# A nanobody against an ATP-cone domain-containing protein

The target, an ATP-cone domain-containing protein: MTLVVKRKGRKEAFDEKKLYASIFAACQECGLENEKSEHISEKIVHELNAHLKDRHEVNSTEIFGFVIEKLARLNEAVAFMYETHRDLVRS

The starting nanobody, numbered sequentially rather than by an antibody scheme: QVQLQESGGGLVQAGGSLRLSCAASGQTFNIDKVGWFRQAPGKEREFVALIRMRDGITYYADSVQGRFTISRDNAETTVYLQMNSLKPEDTAVYYCAATQRDPGDPYLYTTYWGQGTQVTVSS

Predicted complex (target, then binder):
């Protein structure tokens, strides 16, 4: 089980469903169809899970950077939307 | 810290044009993308356009493709949105946003927002 280390040092279990929802929302806000939005979200979550397979802990910033880079290879506007959504809800 | 200031909004008749400016100040190193979003009352904020600063590649929402052009001033840290053939549905508060990559952490991005500028297109 991989723990996510937040910017203030708190640790939480990695929540792939929350990540999926965030990516999916960014896709929808860019006007992508549901099928493509699902494909992108599933692909990035799958790749992140593989990246984290042997990790006990990971900084949340590494997760967001990984997601942004993968999204940018697939769709630059979705990557930008995802970047801006995260910061708007940051506490 | 980066501060963004939008300007150029106003009232314009349908078919008209406006040019928005987004001036960045402060610690403006490693700015990755600059873009525009808009939000009409009662609607969600939507993506309009972006420019990738290192090479100038641009991307547009379908709703503005062919009517809006994003560009930058090579001598300054100012990004422009030229809005032509304006329609009443373009009425919104327009926000500039910029993402900055942290020089010490390759996975850290910070997003900065301007306060917004009102664009009103009358029929």
């Amino acid at each position: 089980m991989t723990l996510v280390v937040k910017r203030k040092g708190r640790k939480e279990a990695f929540d792939e469903k929350k990540l999926y929802a965030s990516i999916f929302a960014a896709c929808q806000e860019c006007g992508l169809e549901n099928e493509k939005s699902e494909h992108i979200s599933e692909k990035i979550v799958h790749e992140l899970n593989a990246h984290l397979k042997d990790r006990h802990e990971v900084n949340s910033t590494e997760i967001f950077g990984f997601v942004i880079e993968k999204l940018a290879r697939l769709n630059e506007a979705v990557a930008f939307m995802y970047e801006t959504h995260r910061d708007l809800v940051r506490s | 810290q980066v501060q963004l200031q939008e300007s150029g909004g106003g009232l314009v008749q349908a078919g008209g044009s406006l040019r928005l400016s987004c001036a960045a100040s402060g610690q403006t190193f490693n700015i990755d993308k600059v873009g525009w979003f808009r939000q009409a009352p009662g609607k969600e904020r939507e993506f309009v356009a972006l420019i990738r600063m290192r090479d100038g590649i641009t991307y547009y929402a379908d709703s503005v493709q062919g009517r809006f052009t994003i560009s930058r001033d090579n001598a300054e840290t100012t990004v422009y949105l030229q809005m032509n053939s304006l329609k009443p549905e373009d009425t919104a508060v327009y926000y500039c946003a910029a993402t900055q990559r942290d020089p010490g952490d390759p996975y850290l991005y910070t997003t900065y927002w301007g306060q917004g500028t009102q664009v009103t297109v009358s029929s």

All structures and outcomes described here were computed, and none was measured.

## CDR3 and the surface around target Phe80

With Leu108Asp in CDR3, the nanobody was predicted to bind about as well as before. Leu108 had only grazed target Arg7, whereas the aspartate formed a salt bridge with it. Binder Thr111 meanwhile lost its hydrogen bond to the backbone of target Glu83, which may have offset the gain. The starting design remained the parent sequence.

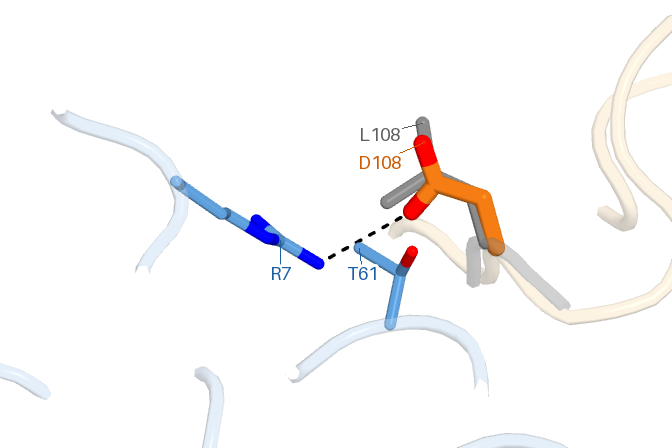
Leu108Asp beside target Arg7 and Thr61, with the old side chain gray, the new one orange and target residues blue. Here and below, any dashes link polar atoms that lie close in one sampled model; the text counts only contacts that most of the models share.

Predicted binding after Thr99Val/Tyr109Arg, both in CDR3, improved. Valine kept the threonine's packing against target Phe80 and Glu83 but gave up its hydrogen bond to Glu83. Tyr109 had rested on target Ile68, while the arginine only brushed Ile68 and Glu83. These contacts did not explain the gain, although a positive charge plausibly suited this acidic surface. Both swaps entered the parent sequence.

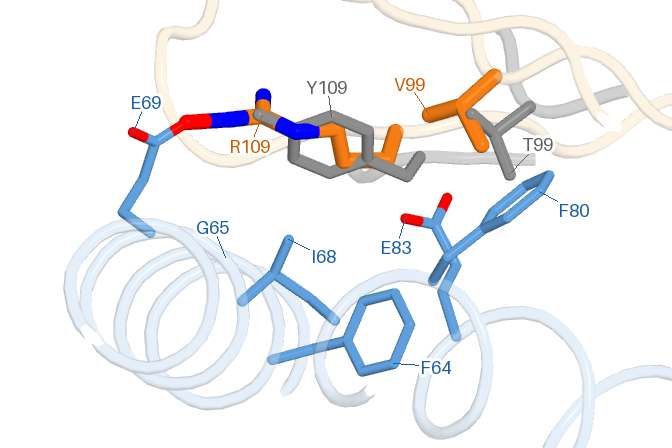
Thr99Val/Tyr109Arg with target Ile68, Phe80 and Glu83.

With Gly35Tyr/Ala97Trp/Val99Asn, expected affinity fell sharply, and the candidate could not be placed reliably on the target. In the parent sequence, Gly35 in CDR1 had lain at the edge of target Phe80, with Ala97 and Val99 of CDR3 against it. Two large rings probably crowded that space, but no single swap could be blamed, and none was kept.

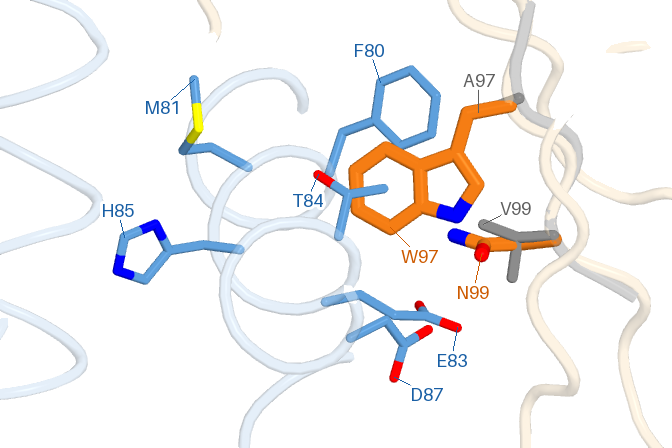
Ala97Trp and Val99Asn, laid onto the earlier pose, near target Phe80, Glu83 and Thr84.

The Gly35Tyr/Val99Thr candidate was a much weaker predicted binder than the parent sequence. It too lacked a dependable binding mode and was dropped. Threonine at 99 had been accommodated in the starting design, so suspicion fell on Tyr35, a bulky ring where glycine had left room beside target Phe80.

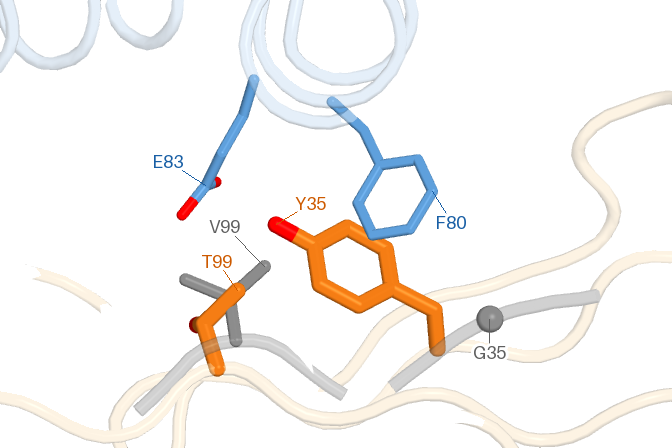
Gly35Tyr/Val99Thr with target Phe80 and Glu83.

## The charged patches and their neighbors

The modeled complex suggested that Asp32Lys/Arg52Lys/Leu108Asp tightened binding. In CDR1, Asp32 had sat unfavorably close to target Glu76, and lysine removed that repulsion without making a lasting contact. In CDR2, Lys52 lay against Glu76, where arginine had formed a salt bridge. Leu108 had skimmed target Thr61, while Asp108 packed against it and paired with target Arg7 and Arg90. Binder Asp105 also gained a hydrogen bond to Thr61, and Tyr107 settled against the same residue.

Better charge matching was a reasonable interpretation, but Leu108Asp alone had been neutral in the starting design, and the credit could not be divided. All three swaps joined the parent sequence.

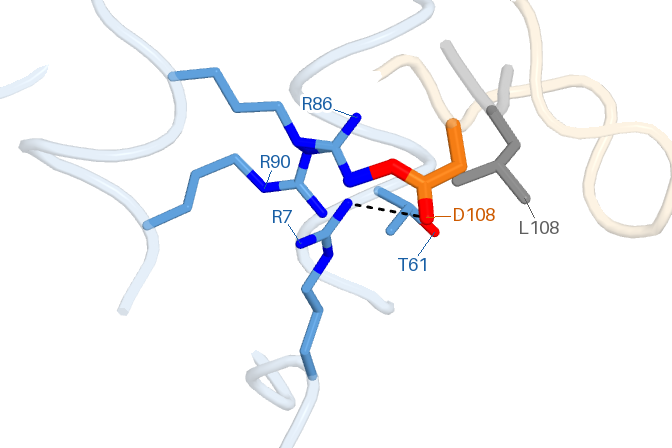
Leu108Asp with target Arg7, Thr61, Arg86 and Arg90.

When edited by Arg109Leu, the nanobody was predicted to bind less strongly. By now Arg109 lay against target Phe64 and formed a salt bridge with Glu83. Leucine preserved the packing but could not supply the charge, and binder Asp105 lost its bond to target Thr61. Hydrophobic contact alone seemed insufficient here, and arginine stayed.

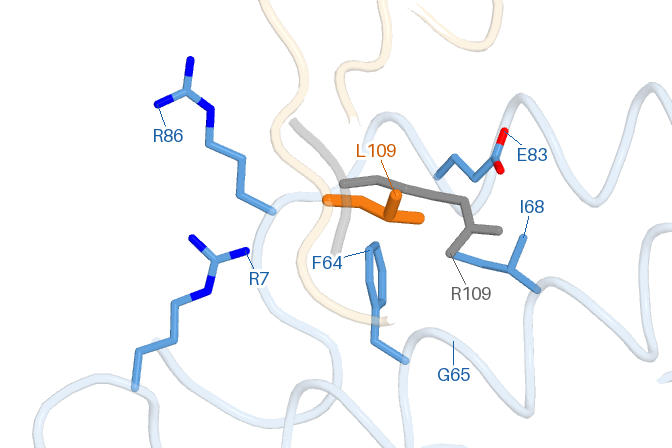
Arg109Leu near target Phe64, Ile68 and Glu83.

Making Tyr59Lys in CDR2 gave worse predicted binding. Like the tyrosine, lysine leaned on target Glu76, but it formed no salt bridge despite the opposite charge. Framework Phe47 came away from target Phe80, and binder Asp105 and Tyr107 from Thr61. Although binder Ala97 and Thr111 gained contacts, the ring may have been helping to seat the whole nanobody, and it was retained.

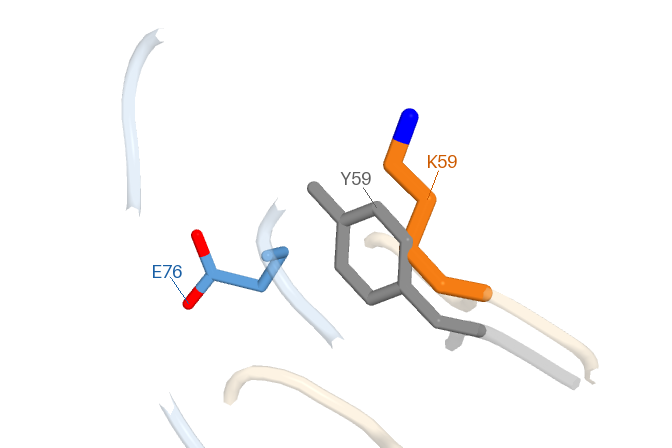
Tyr59Lys beside target Glu76.

## Side chains facing target Phe80 and Glu83

Modeled binding after Val99Tyr deteriorated severely, with no trustworthy arrangement of the two proteins. Valine had fitted against target Phe80 and Glu83, as had the similarly sized threonine. A tyrosine ring was probably too large for that space, and the swap was discarded.

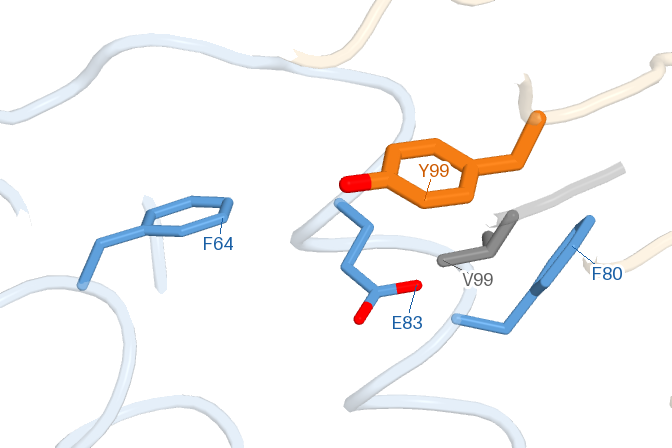
Val99Tyr with target Phe64, Phe80 and Glu83.

With Val99Phe, predicted affinity also dropped steeply, and the complex was again poorly defined. Phenylalanine lacks tyrosine's hydroxyl, so the shared result pointed to bulk rather than polarity as the difficulty beside target Phe80. Valine stayed.

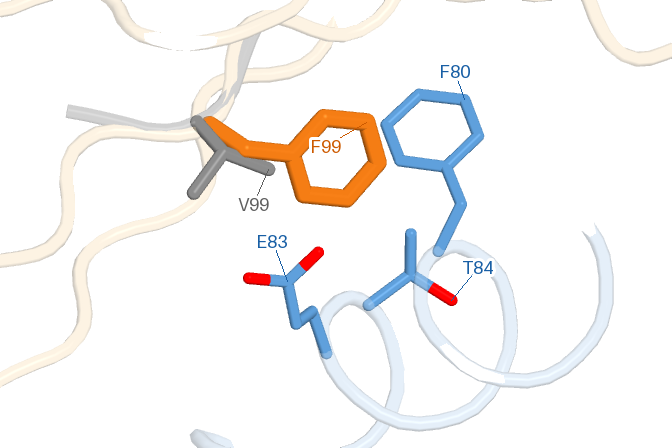
Val99Phe, laid onto the earlier pose, near target Phe80, Glu83 and Thr84.

Built from the same parent sequence, Lys33Tyr in CDR1 was a far weaker binder in the model, with no convincing position on the target. Lys33 had bridged target Glu76 and Glu83 with its charged tip while laying its aliphatic stem against Phe80. A rigid, neutral ring presumably could not do both jobs, and lysine was kept.

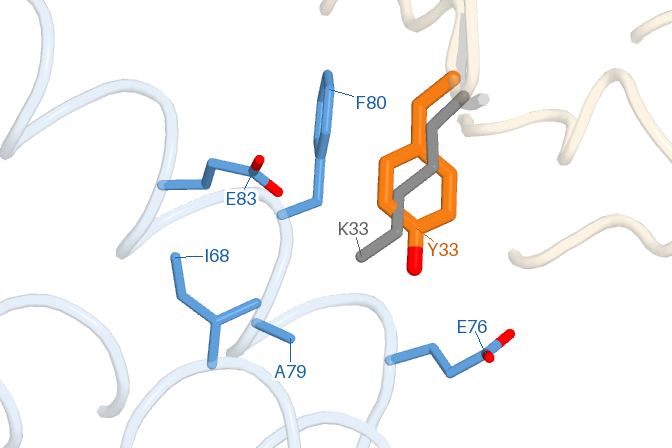
Lys33Tyr among target Glu76, Phe80 and Glu83.

The modeling indicated that Tyr59Trp/Val99Gly/Arg109Tyr greatly loosened binding. The swaps enlarged the ring beside target Glu76, removed the side chain lying on Phe80, and took away the charge that had paired with Glu83. With no reliable complex to inspect, their effects could not be separated, and all were set aside.

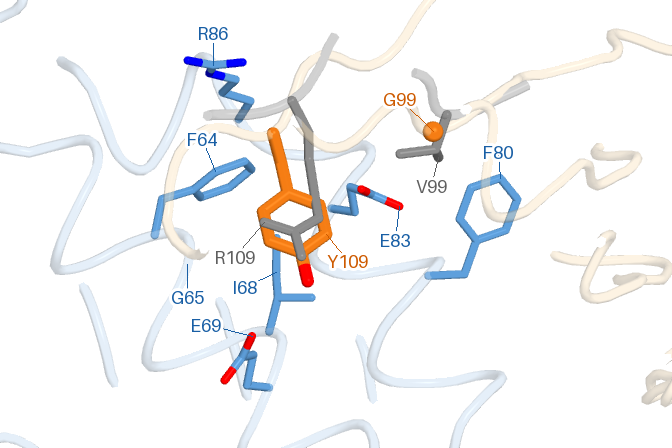
Val99Gly and Arg109Tyr near target Phe64, Phe80 and Glu83.

## CDR3 from target Thr61 to Asp87

Edited by Tyr107Ile/Asp108Leu, the nanobody was expected to bind less strongly. Tyr107 had spread across target Thr61, Glu62 and Gly65, whereas isoleucine reached only Thr61. Leu108 gave up the salt bridges to target Arg7 and Arg90, merely grazing Arg7, and binder Asp105 lost its hydrogen bond. Either swap could have accounted for the decline, and neither was carried forward.

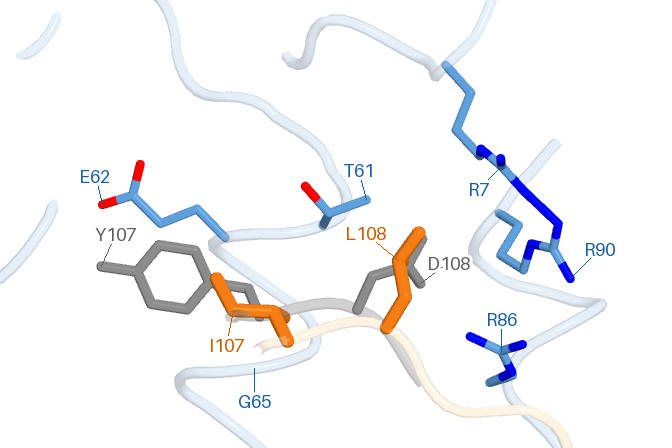
Tyr107Ile/Asp108Leu with target Arg7, Thr61, Glu62, Gly65 and Arg90.

Once Thr111Ser was made, the nanobody was predicted to bind far better. Threonine had rested on target Thr84 and hydrogen-bonded to the backbone of Glu83. Serine kept the Thr84 contact and bonded to target Asp87 instead, while binder Tyr107 left target Gly65. Losing the methyl group may have let the hydroxyl sit more comfortably. However, Thr111 had also reached Asp87 in the starting design, so that bond alone did not explain so large a gain. This candidate became the parent sequence.

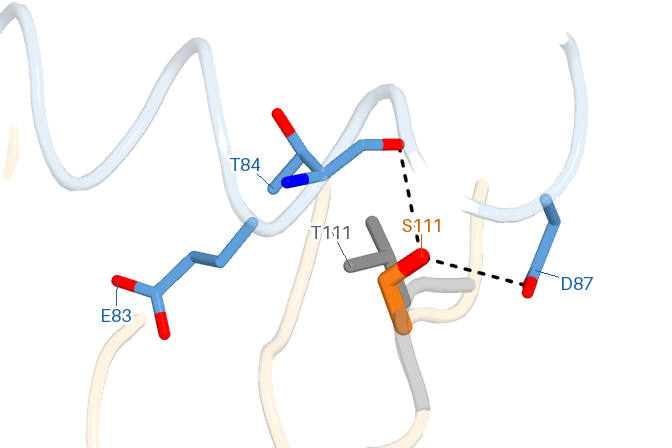
Thr111Ser with target Glu83, Thr84 and Asp87.

## Loop positions in and around the interface

Computed binding after Gly104Ser in CDR3 remained comparable. Neither residue made a persistent contact with the target, and the loop apparently had room for a small side chain. The parent sequence kept its glycine.

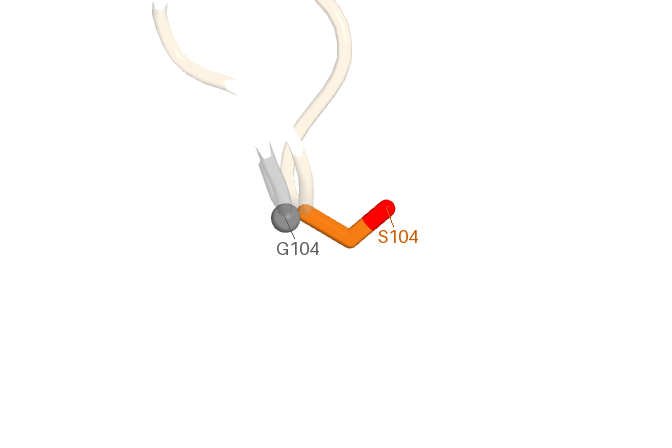
Gly104Ser, with no target residue close enough to be drawn.

With Gly35Met, expected affinity decreased drastically, and no credible complex emerged. This time the swap at 35 stood alone. Even a flexible side chain seemed too much beside target Phe80, which supported the suspicion that Tyr35 had crowded the same spot. Glycine was retained.

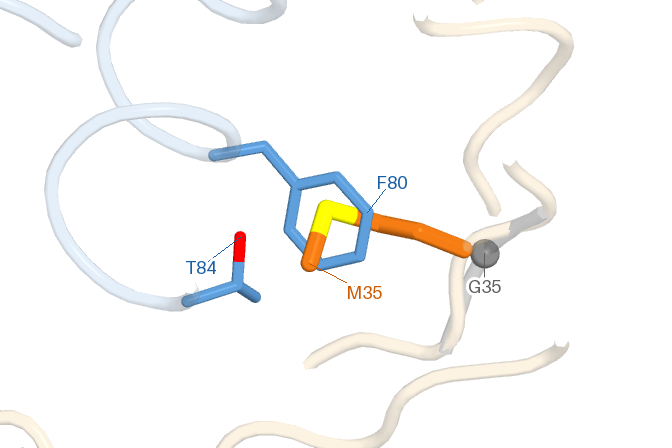
Gly35Met, laid onto the earlier pose, near target Phe80 and Thr84.

The Ile57Asp candidate, altered in CDR2, was predicted to be neither stronger nor weaker than the parent sequence. Both side chains stayed clear of the target, which probably explained why exchanging a hydrophobic group for a charge mattered so little. The swap was not adopted.

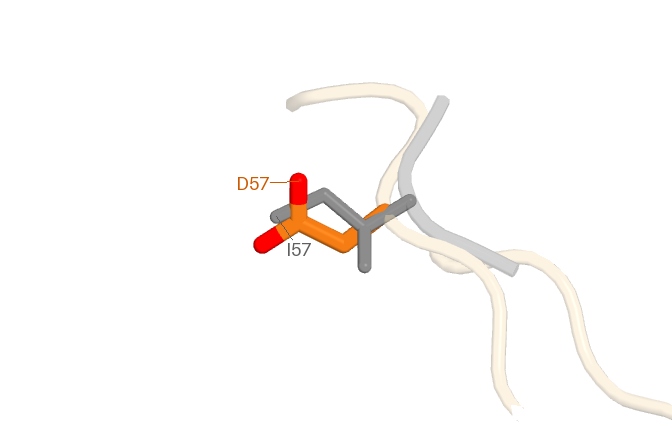
Ile57Asp, with no target residue near enough to be drawn.

The model suggested that Ala97Arg/Asp108Gln/Ser111Asp loosened binding greatly, leaving the nanobody's placement uncertain. Arginine put a long, charged chain where alanine had just reached target Phe80 and Thr84. Glutamine removed the charge that now paired with target Arg7 and Arg86, and aspartate put an acid where serine had bonded to target Asp87. Any of these could have been costly, and none was kept.

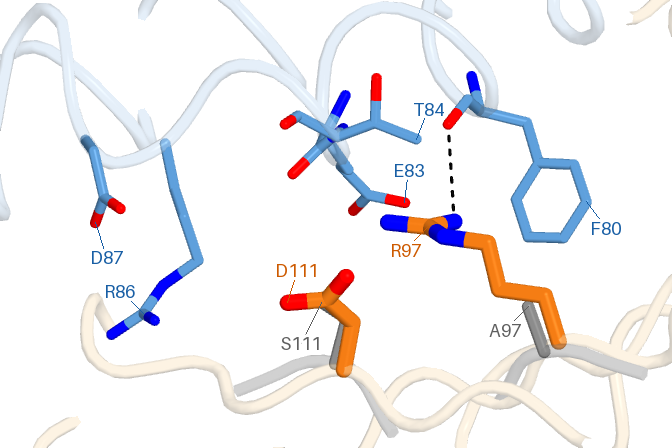
Ala97Arg and Ser111Asp near target Phe80, Thr84 and Asp87.

## What this target wants from a binder

The best design carried Asp32Lys/Arg52Lys/Thr99Val/Leu108Asp/Tyr109Arg/Thr111Ser. It was predicted to bind far better than the starting nanobody, with an interface modeled at moderate confidence.

Its sequence: QVQLQESGGGLVQAGGSLRLSCAASGQTFNIKKVGWFRQAPGKEREFVALIKMRDGITYYADSVQGRFTISRDNAETTVYLQMNSLKPEDTAVYYCAAVQRDPGDPYDRTSYWGQGTQVTVSS

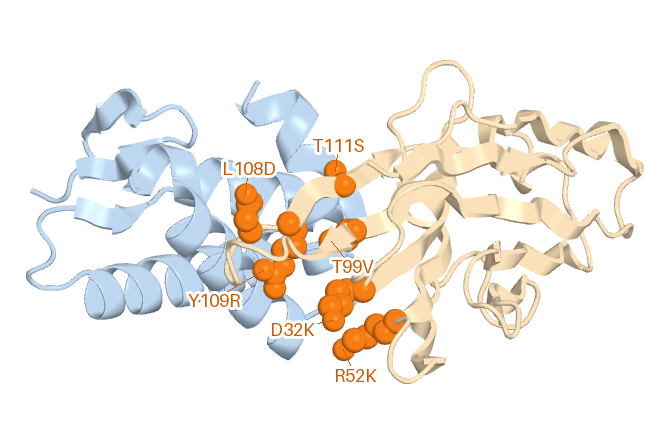
The whole final complex, with the target pale blue, the binder pale orange and the side chains that differ from the start as orange spheres.

The predictions favored a close hydrophobic fit around target Phe80, provided by binder Phe37, Phe47, Leu50 and Val99, with framework Trp113 alongside on target Thr84 and His85. Space there appeared tight, favoring glycine at binder position 35 and a compact residue at 99. Alanine at 97 was the cautious choice, since larger residues were tried only in combination.

Around that center, the models favored complementary charges. Binder Lys33 paired with target Glu76 and Glu83, Lys52 with Glu76, and Arg101 and Arg109 with Glu69 in the final complex, while binder Asp108 met target Arg7 and Arg86. The preferred design also kept Tyr59 against target Glu76, and Asp105 and Tyr107 against target Thr61. Serine at 111, facing target Thr84 and Asp87, gave the clearest predicted gain from a single swap.

The predictions argued against bulk at binder positions 35 and 99, against trading Lys33 or Arg109 for the neutral residues tried, and against replacing Tyr59 with lysine simply because an acid lay nearby. The swaps at 57 and 104, away from the target, offered no predicted benefit.